Scientist: An aspartate on a target helix, between a hydrophobic patch and more acidic residues, marks this site. The target is an adenylyltransferase/cytidyltransferase family protein from Myroides, and the binder is an antibody Fv, numbered sequentially along each chain.

Target: MKTGITFIAFDHLHAGYISMLEEAKSQCDYLIVGLQTNPNNKKDYKVLTPKSLVERYIQLNACKYVDEIVPYITDQDLEDIMCSFNIDVRIIGEEYKGKNFTAKSYCLKKGIEIYYNKR

Starting antibody: VH: EVQLQESGPSLVKPSQTLSLTCSVTGDSIDEVYRNWIRKFPGNKLEYMGYIFLFGYTLYNPSLKSRISITRDTSKNQYYLQLNSVTTEDTATYYCARSESLGTFDYWGQGTTLTVSS VL: DVLMTQTPLSLPVSLGDQASISCRSSQSLVNSDGDNLLEWYLQKPGQSPKLLIYKASNRFSGVPDRFSGSGSGTDFTLKISRVEAEDLGVYYCFQNRHRPVTFGAGTKLELK

The predicted pose of the binder on its target:
Amino acid sequence: MKTGITFIAFDHLHAGYISMLEEAKSQCDYLIVGLQTNPNNKKDYKVLTPKSLVERYIQLNACKYVDEIVPYITDQDLEDIMCSFNIDVRIIGEEYKGKNFTAKSYCLKKGIEIYYNKR
Amino acid sequence: EVQLQESGPSLVKPSQTLSLTCSVTGDSIDEVYRNWIRKFPGNKLEYMGYIFLFGYTLYNPSLKSRISITRDTSKNQYYLQLNSVTTEDTATYYCARSESLGTFDYWGQGTTLTVSS
Amino acid sequence: DVLMTQTPLSLPVSLGDQASISCRSSQSLVNSDGDNLLEWYLQKPGQSPKLLIYKASNRFSGVPDRFSGSGSGTDFTLKISRVEAEDLGVYYCFQNRHRPVTFGAGTKLELK
């Protein structure tokens, strides 16, 4: 079983996000989605979201491409999640190609595939 | 002011189930990680696990088959259950809050539980 | 599991002394952002542990500036520039880089 993981922070689960999750699921048999629950925890970012955290969770859980949701608060929590599962592929947006991102070095050290999501 | 308070029995017999309650005031249990940590005789500390939003739990693998952490948001309480205890489970048990995995900013007073026949 | 080794296990001091406590981890505690995920806690007699330092060198809110943390990778140090009576107790290092998260065995800071 090939396990993939992607991390998101969204206000509304619009069709663009659903298409991104479809592409992510095409890279694995089991897709774990990390859901950032408190975007205001980032120093330089204030998030005014019109939807409750419960609503965002419900929307994500209803998406047929998502097999498991893991809530998290901080970027450090993201790294701990990466260590907590047997991950085969990390899916991240193609804008990060050639750039650093949270847990990139962990992926390289452990031989975890990095897939740059094109959609 | 955030306060956490452990409660439960001080004595449990081997093979029974340990059950403890953490009562939280001044803070909602849903918005942060709710942790259990224990200190053995000899001052060794062990992280046990957490409960977080949507009832998501994460446990120390050494306890995985025996531990259950649950919550009741209407009472603002969360709970530790540890099955099949032995004398090696004798410890002071702490509940603790964190906004990250680790970084425990508030602790309860601790409750000492002895496993003895 | 990541082994956290503290030295010394007991540190007798006089009030006003500088104190230094070492912590070594069996694996690097550096994350992808370059942060060292090492924390220091103090447990005073009859009290629960209290957070002193996070990310190796950042003092937690309300912690006096006589406490300083340093180090990187696998080697870390907590220094107390001028020991006061309220500083006595057991100091623990803690790593939250690797699962399961683990504590050191503790260093007891006590009067000579």

Colleague: That aspartate is target D77. All structures and binding effects here are computed rather than measured, so they may be mistaken.

Scientist: With the starting antibody as the current lead, what does heavy-chain Y33->R + L53->I + L101->S do?

Colleague: It ranks worse. In the lead, heavy-chain Y33 packs against and hydrogen-bonds to target I73 and D77, heavy-chain L53 rests on target T37 and L53, and heavy-chain L101 covers target D77 and D80. No reliable pose emerges, so lost packing is only a guess.

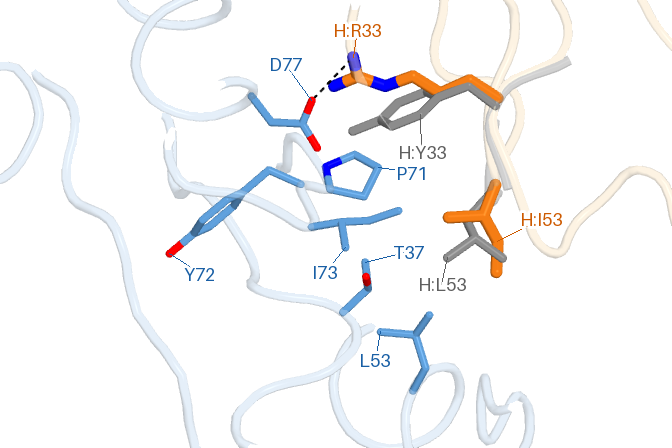
Heavy-chain Y33->R + L53->I near target T37, L53, I73 and D77, with old side chains gray, new ones orange and target residues blue. Only one of the repeated predictions is pictured each time, with dashes for its possible hydrogen bonds; the text counts only contacts that most of the models share.

Scientist: What about heavy-chain F52->P + L58->N?

Colleague: The modelled interaction gets much weaker. Heavy-chain F52 lies across target P71, Y72 and I73, while heavy-chain L58 only grazes target S84. Proline would remove the aromatic face and constrain the loop, though the candidate's placement is uncertain.

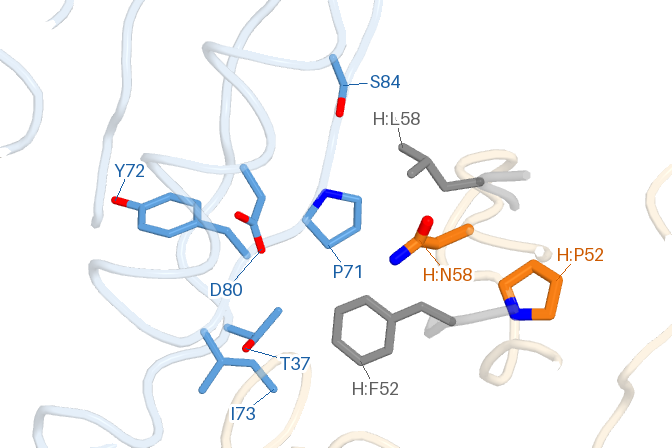
Heavy-chain F52->P + L58->N with target P71, Y72, I73 and S84.

Scientist: And heavy-chain L53->P + L58->I + L101->P?

Colleague: This ranks far worse, without a dependable pose. Prolines replace leucines that meet target T37 and L53 on one side and D77 and D80 on the other. They may distort both binding loops, and proline has no backbone NH to donate a hydrogen bond.

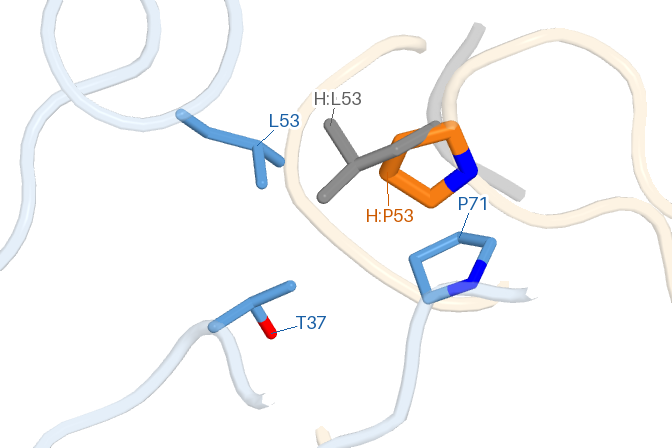
Heavy-chain L53->P beside target T37, L53 and P71.

Scientist: How does heavy-chain V32->L + Y56->F fare?

Colleague: It falls below the lead. Heavy-chain V32 has no stable contact, and heavy-chain Y56 sits on target V70 and P71. Phenylalanine keeps that ring, so the old contacts offer little explanation, and the new ones are unresolved.

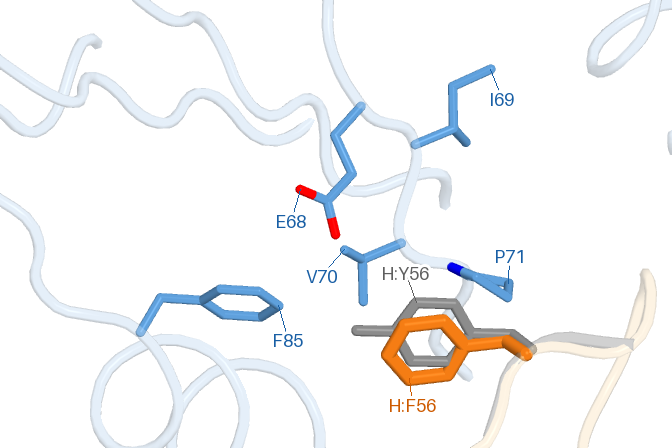
Heavy-chain Y56->F near target E68, V70 and P71.

Scientist: Suppose we take heavy-chain Y56->W + light-chain R97->Y?

Colleague: The modelled interaction weakens. Tyrosine cannot reproduce the salt bridge from light-chain R97 to target E79, and tryptophan brings extra bulk to target V70 and P71. Either could matter, as the pose is unsettled.

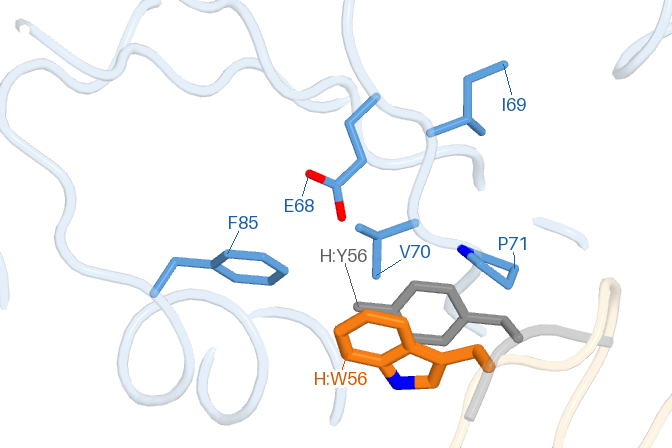
Heavy-chain Y56->W near target V70, P71 and F85.

Scientist: What happens with heavy-chain E31->D + light-chain D33->E?

Colleague: That candidate ranks worse. Heavy-chain E31 brushes target I73, and light-chain D33 lies near the similarly charged target D75. Both mutations keep their negative charge, but with no trustworthy pose, the drop is unexplained.

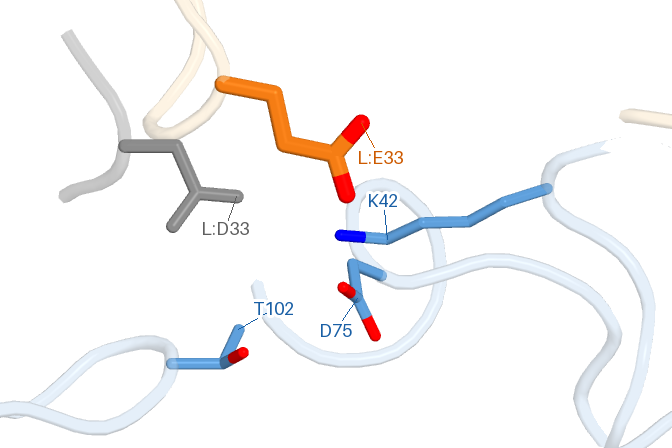
Light-chain D33->E with target K42, D75 and T102.

Scientist: And heavy-chain V32->L + L53->K?

Colleague: The modelled interaction gets much stronger, making this the current lead. Heavy-chain L32 now just reaches target I73. Heavy-chain K53 packs on target T37 and L53 as leucine did, presumably through its hydrocarbon stem.

The light chain loses the unfavorable proximity of its D33 to target D75, but also its N31 hydrogen bond to target Q76 and its R99 packing on target D80. These changes hardly explain so large a gain, and neither mutation can be credited alone.

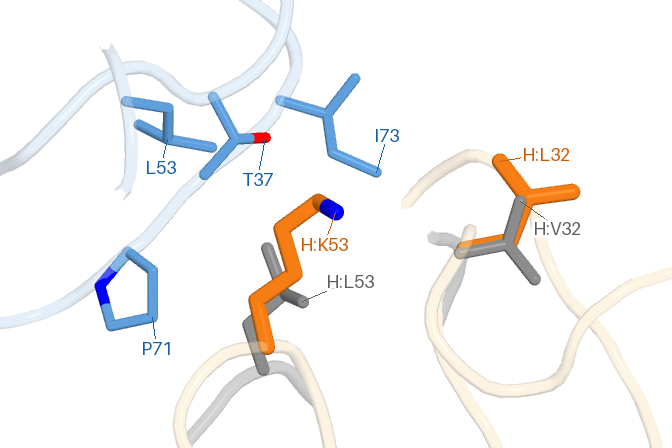
Heavy-chain V32->L + L53->K with target T37, L53, P71 and I73.

Scientist: From that lead, what does heavy-chain Y33->W + L101->V give?

Colleague: A far worse ranking. Tryptophan lacks the hydroxyl heavy-chain Y33 offers near target I73 and D77, and valine has less reach than the leucine resting on target D80. Both are possible costs, although the model cannot place this candidate confidently.

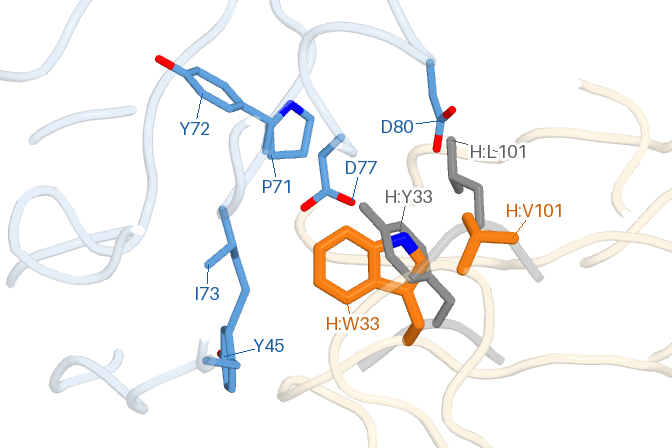
Heavy-chain Y33->W + L101->V near target I73, D77 and D80.

Scientist: How about heavy-chain Y56->F + L101->M?

Colleague: The ranking is essentially unchanged, so the lead stays. Heavy-chain F56 keeps target V70 and P71 and adds F85, while heavy-chain M101 meets target D80 as leucine did. Elsewhere, heavy-chain L58 gains packing on target S84 and heavy-chain F54 loses target V54. The changes may simply cancel.

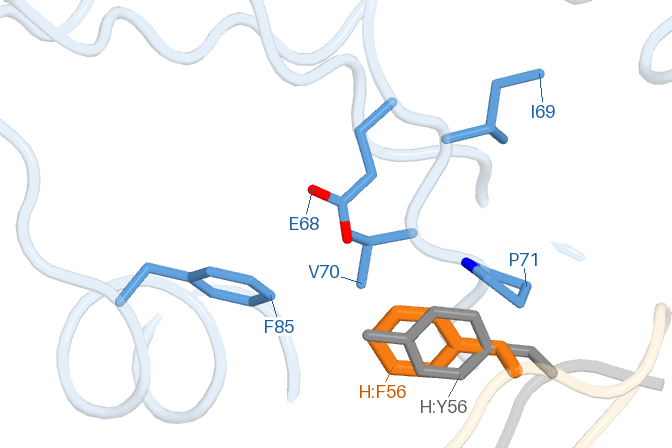
Heavy-chain Y56->F with target V70, P71 and F85.

Scientist: What of heavy-chain Y33->Q + E99->L + light-chain N96->V?

Colleague: The modelled interaction becomes far weaker. Heavy-chain Q33 merely skims target D77, without tyrosine's packing or hydrogen bonds. Heavy-chain position 99 remains a marginal contact, and light-chain position 96 loses its faint touch on target Q76. The pose shifts, taking heavy-chain F54 off target V54 and heavy-chain L101 off target D80. Losing the tyrosine is a plausible cause.

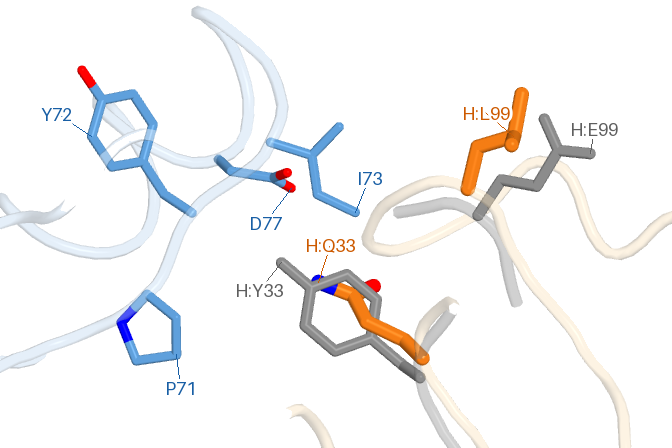
Heavy-chain Y33->Q + E99->L near target P71, Y72, I73 and D77.

Scientist: And heavy-chain Y33->V + K53->L?

Colleague: It ranks far below the lead, with no convincing pose. Valine cannot supply tyrosine's side-chain hydrogen bonds to target I73 and D77. Because that mutation accompanies the return to leucine beside target T37, we cannot tell what the lysine itself contributes.

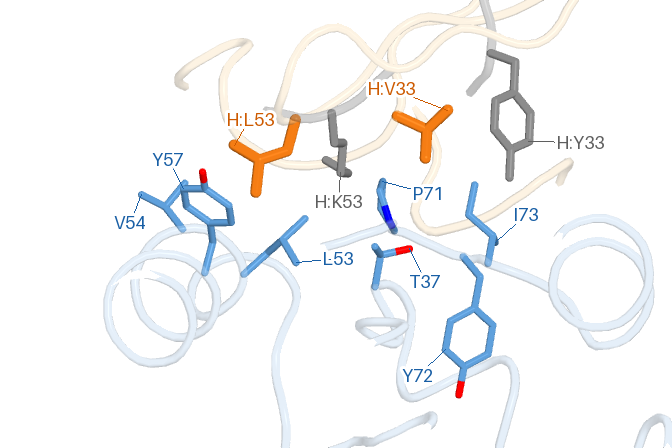
Heavy-chain Y33->V + K53->L with target T37, L53 and I73.

Scientist: What does light-chain S32->K + N96->S do?

Colleague: The modelled interaction weakens sharply. Light-chain S32 hydrogen-bonds to target E79 through both backbone and side chain, whereas lysine gives that up and rests on target T102. Light-chain position 96 still grazes target Q76, and heavy-chain F54 loses target V54. I infer that serine's fit matters more here than a nearby positive charge.

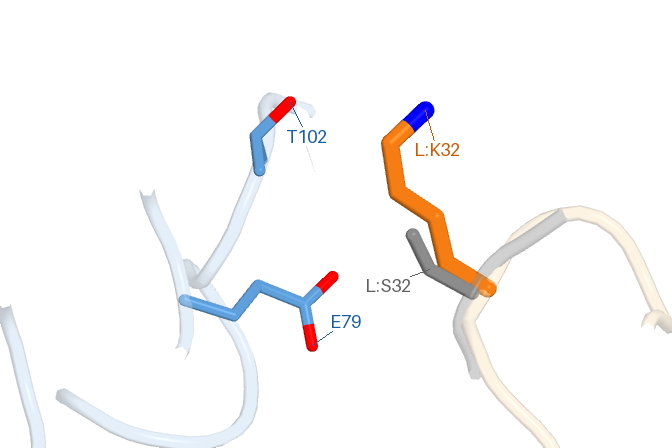
Light-chain S32->K near target E79 and T102, with the old binder overlaid on the new pose.

Scientist: How does heavy-chain Y33->P + Y56->W + light-chain N31->T compare?

Colleague: Much worse in the ranking. Proline removes the side chain anchored on target I73 and D77, tryptophan enlarges the ring over target V70 and P71, and threonine replaces a slight contact with target Q76 and E79. The pose is too uncertain to apportion the loss.

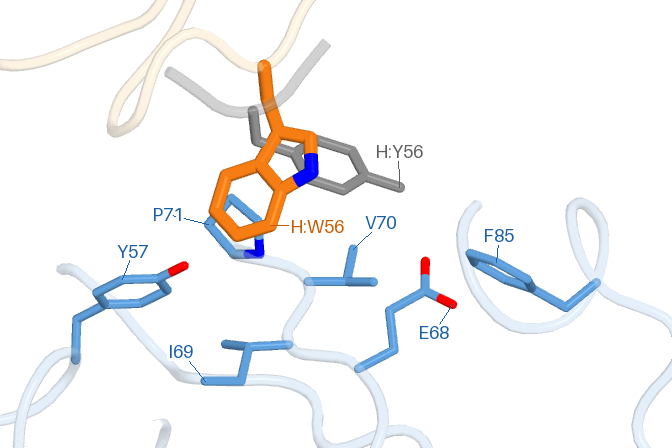
Heavy-chain Y56->W with target Y57, V70, P71 and F85.

Scientist: What about heavy-chain L58->R + E99->V?

Colleague: It ranks better and becomes the current lead. Where leucine made no lasting contact, heavy-chain R58 forms a salt bridge with target D80 and hydrogen-bonds to target S84, while light-chain R99 loses its bond to that serine. Heavy-chain V99 lightly touches target I73, T74 and now D77. Adding a positive charge and removing a negative one could both suit this acidic helix.

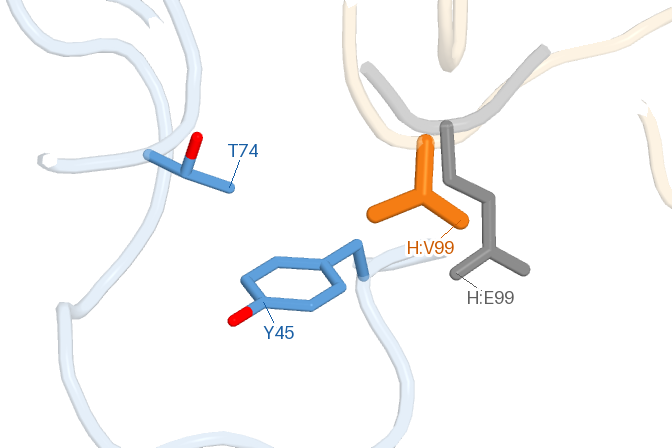
Heavy-chain E99->V with target Y45 and T74.

Scientist: Building on that, what does heavy-chain L101->M + G102->S + light-chain N96->G do?

Colleague: The modelled interaction gets stronger, and this takes over as the lead. Heavy-chain L101 has only glancing contacts by this stage, but M101 packs against target D77, D80 and I81, with a backbone hydrogen bond to D77. Heavy-chain S102 brushes target Q76, and light-chain G96 brushes target D80. Heavy-chain R58 also gains packing on target F85, and light-chain R99 on target S84.

Flexible methionine may follow the helix well. However, it brought no net gain alongside heavy-chain Y56->F, so any benefit may depend on its neighbors.

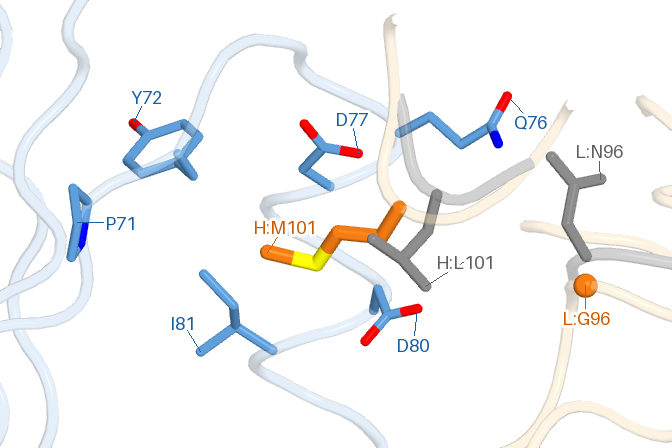
Heavy-chain L101->M + light-chain N96->G near target Q76, D77, D80 and I81.

Scientist: And heavy-chain Y33->E + R58->I?

Colleague: This ranks worse. Heavy-chain E33 still packs on target I73, but loses tyrosine's hydrogen bonds and puts negative charge beside target D77. Heavy-chain I58 abandons arginine's contacts with target D80, S84 and F85.

As the pose shifts, heavy-chain V99 gains packing on target I73 and heavy-chain S100 bonds to target T74 and D77. Meanwhile heavy-chain F54, Y56 and M101 lose packing on target V54, a hydrogen bond to E68 and a backbone bond to D77, respectively. The poorer charge match probably contributes.

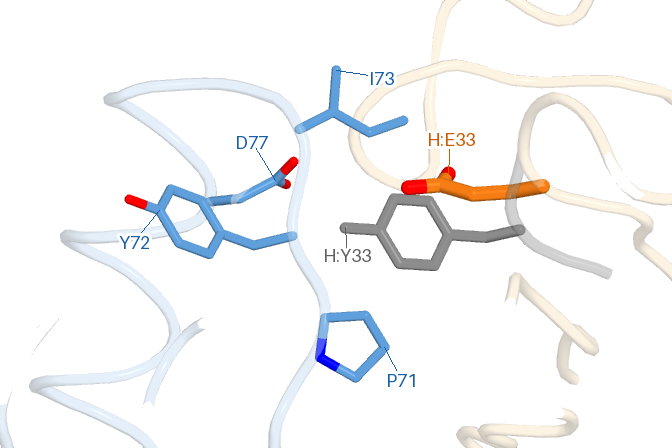
Heavy-chain Y33->E with target P71, Y72, I73 and D77.

Scientist: Which design comes out best overall?

Colleague: The one carrying heavy-chain V32->L + L53->K + L58->R + E99->V + L101->M + G102->S + light-chain N96->G. It ranks far better than the start, with a confidently predicted interface.

Its sequence is: VH: EVQLQESGPSLVKPSQTLSLTCSVTGDSIDELYRNWIRKFPGNKLEYMGYIFKFGYTRYNPSLKSRISITRDTSKNQYYLQLNSVTTEDTATYYCARSVSMSTFDYWGQGTTLTVSS VL: DVLMTQTPLSLPVSLGDQASISCRSSQSLVNSDGDNLLEWYLQKPGQSPKLLIYKASNRFSGVPDRFSGSGSGTDFTLKISRVEAEDLGVYYCFQGRHRPVTFGAGTKLELK

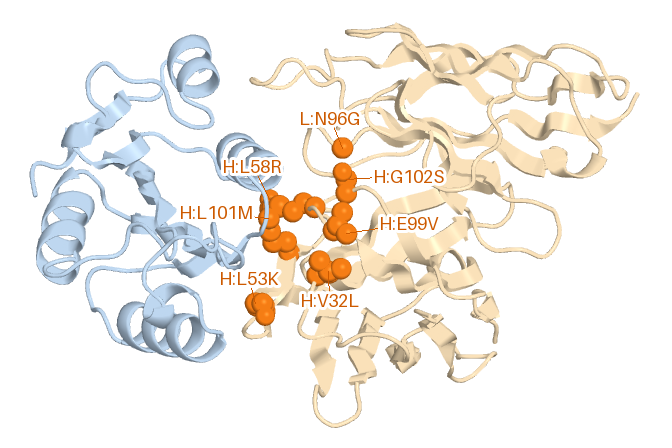
The final complex, with the target pale blue, the binder pale orange and side chains that differ from the start as orange spheres.

Scientist: So what does this target want from a binder?

Colleague: The predictions favor tyrosine at heavy-chain 33, packing and hydrogen-bonding at target I73 and D77. Every candidate replacing it ranks worse, though each carries other mutations too. They favor aromatic rings at heavy-chain 52, 54 and 56 over the hydrophobic patch around target P71, with heavy-chain K53 against target T37 and L53.

Along the acidic helix, the favored design has arginines at heavy-chain 58 and light-chain 99 for target D80, and at light-chain 97 for target E79. Small, polar light-chain S32 also holds E79, light-chain L37 covers target Q76, and heavy-chain M101 supplies a long, flexible hydrophobic side chain reaching target I81.

With the caution that mutations always come in groups, the predictions disfavor prolines at these heavy-chain contacts, tryptophan at heavy-chain 33 or 56, negative charge beside target D77, and lysine at light-chain 32.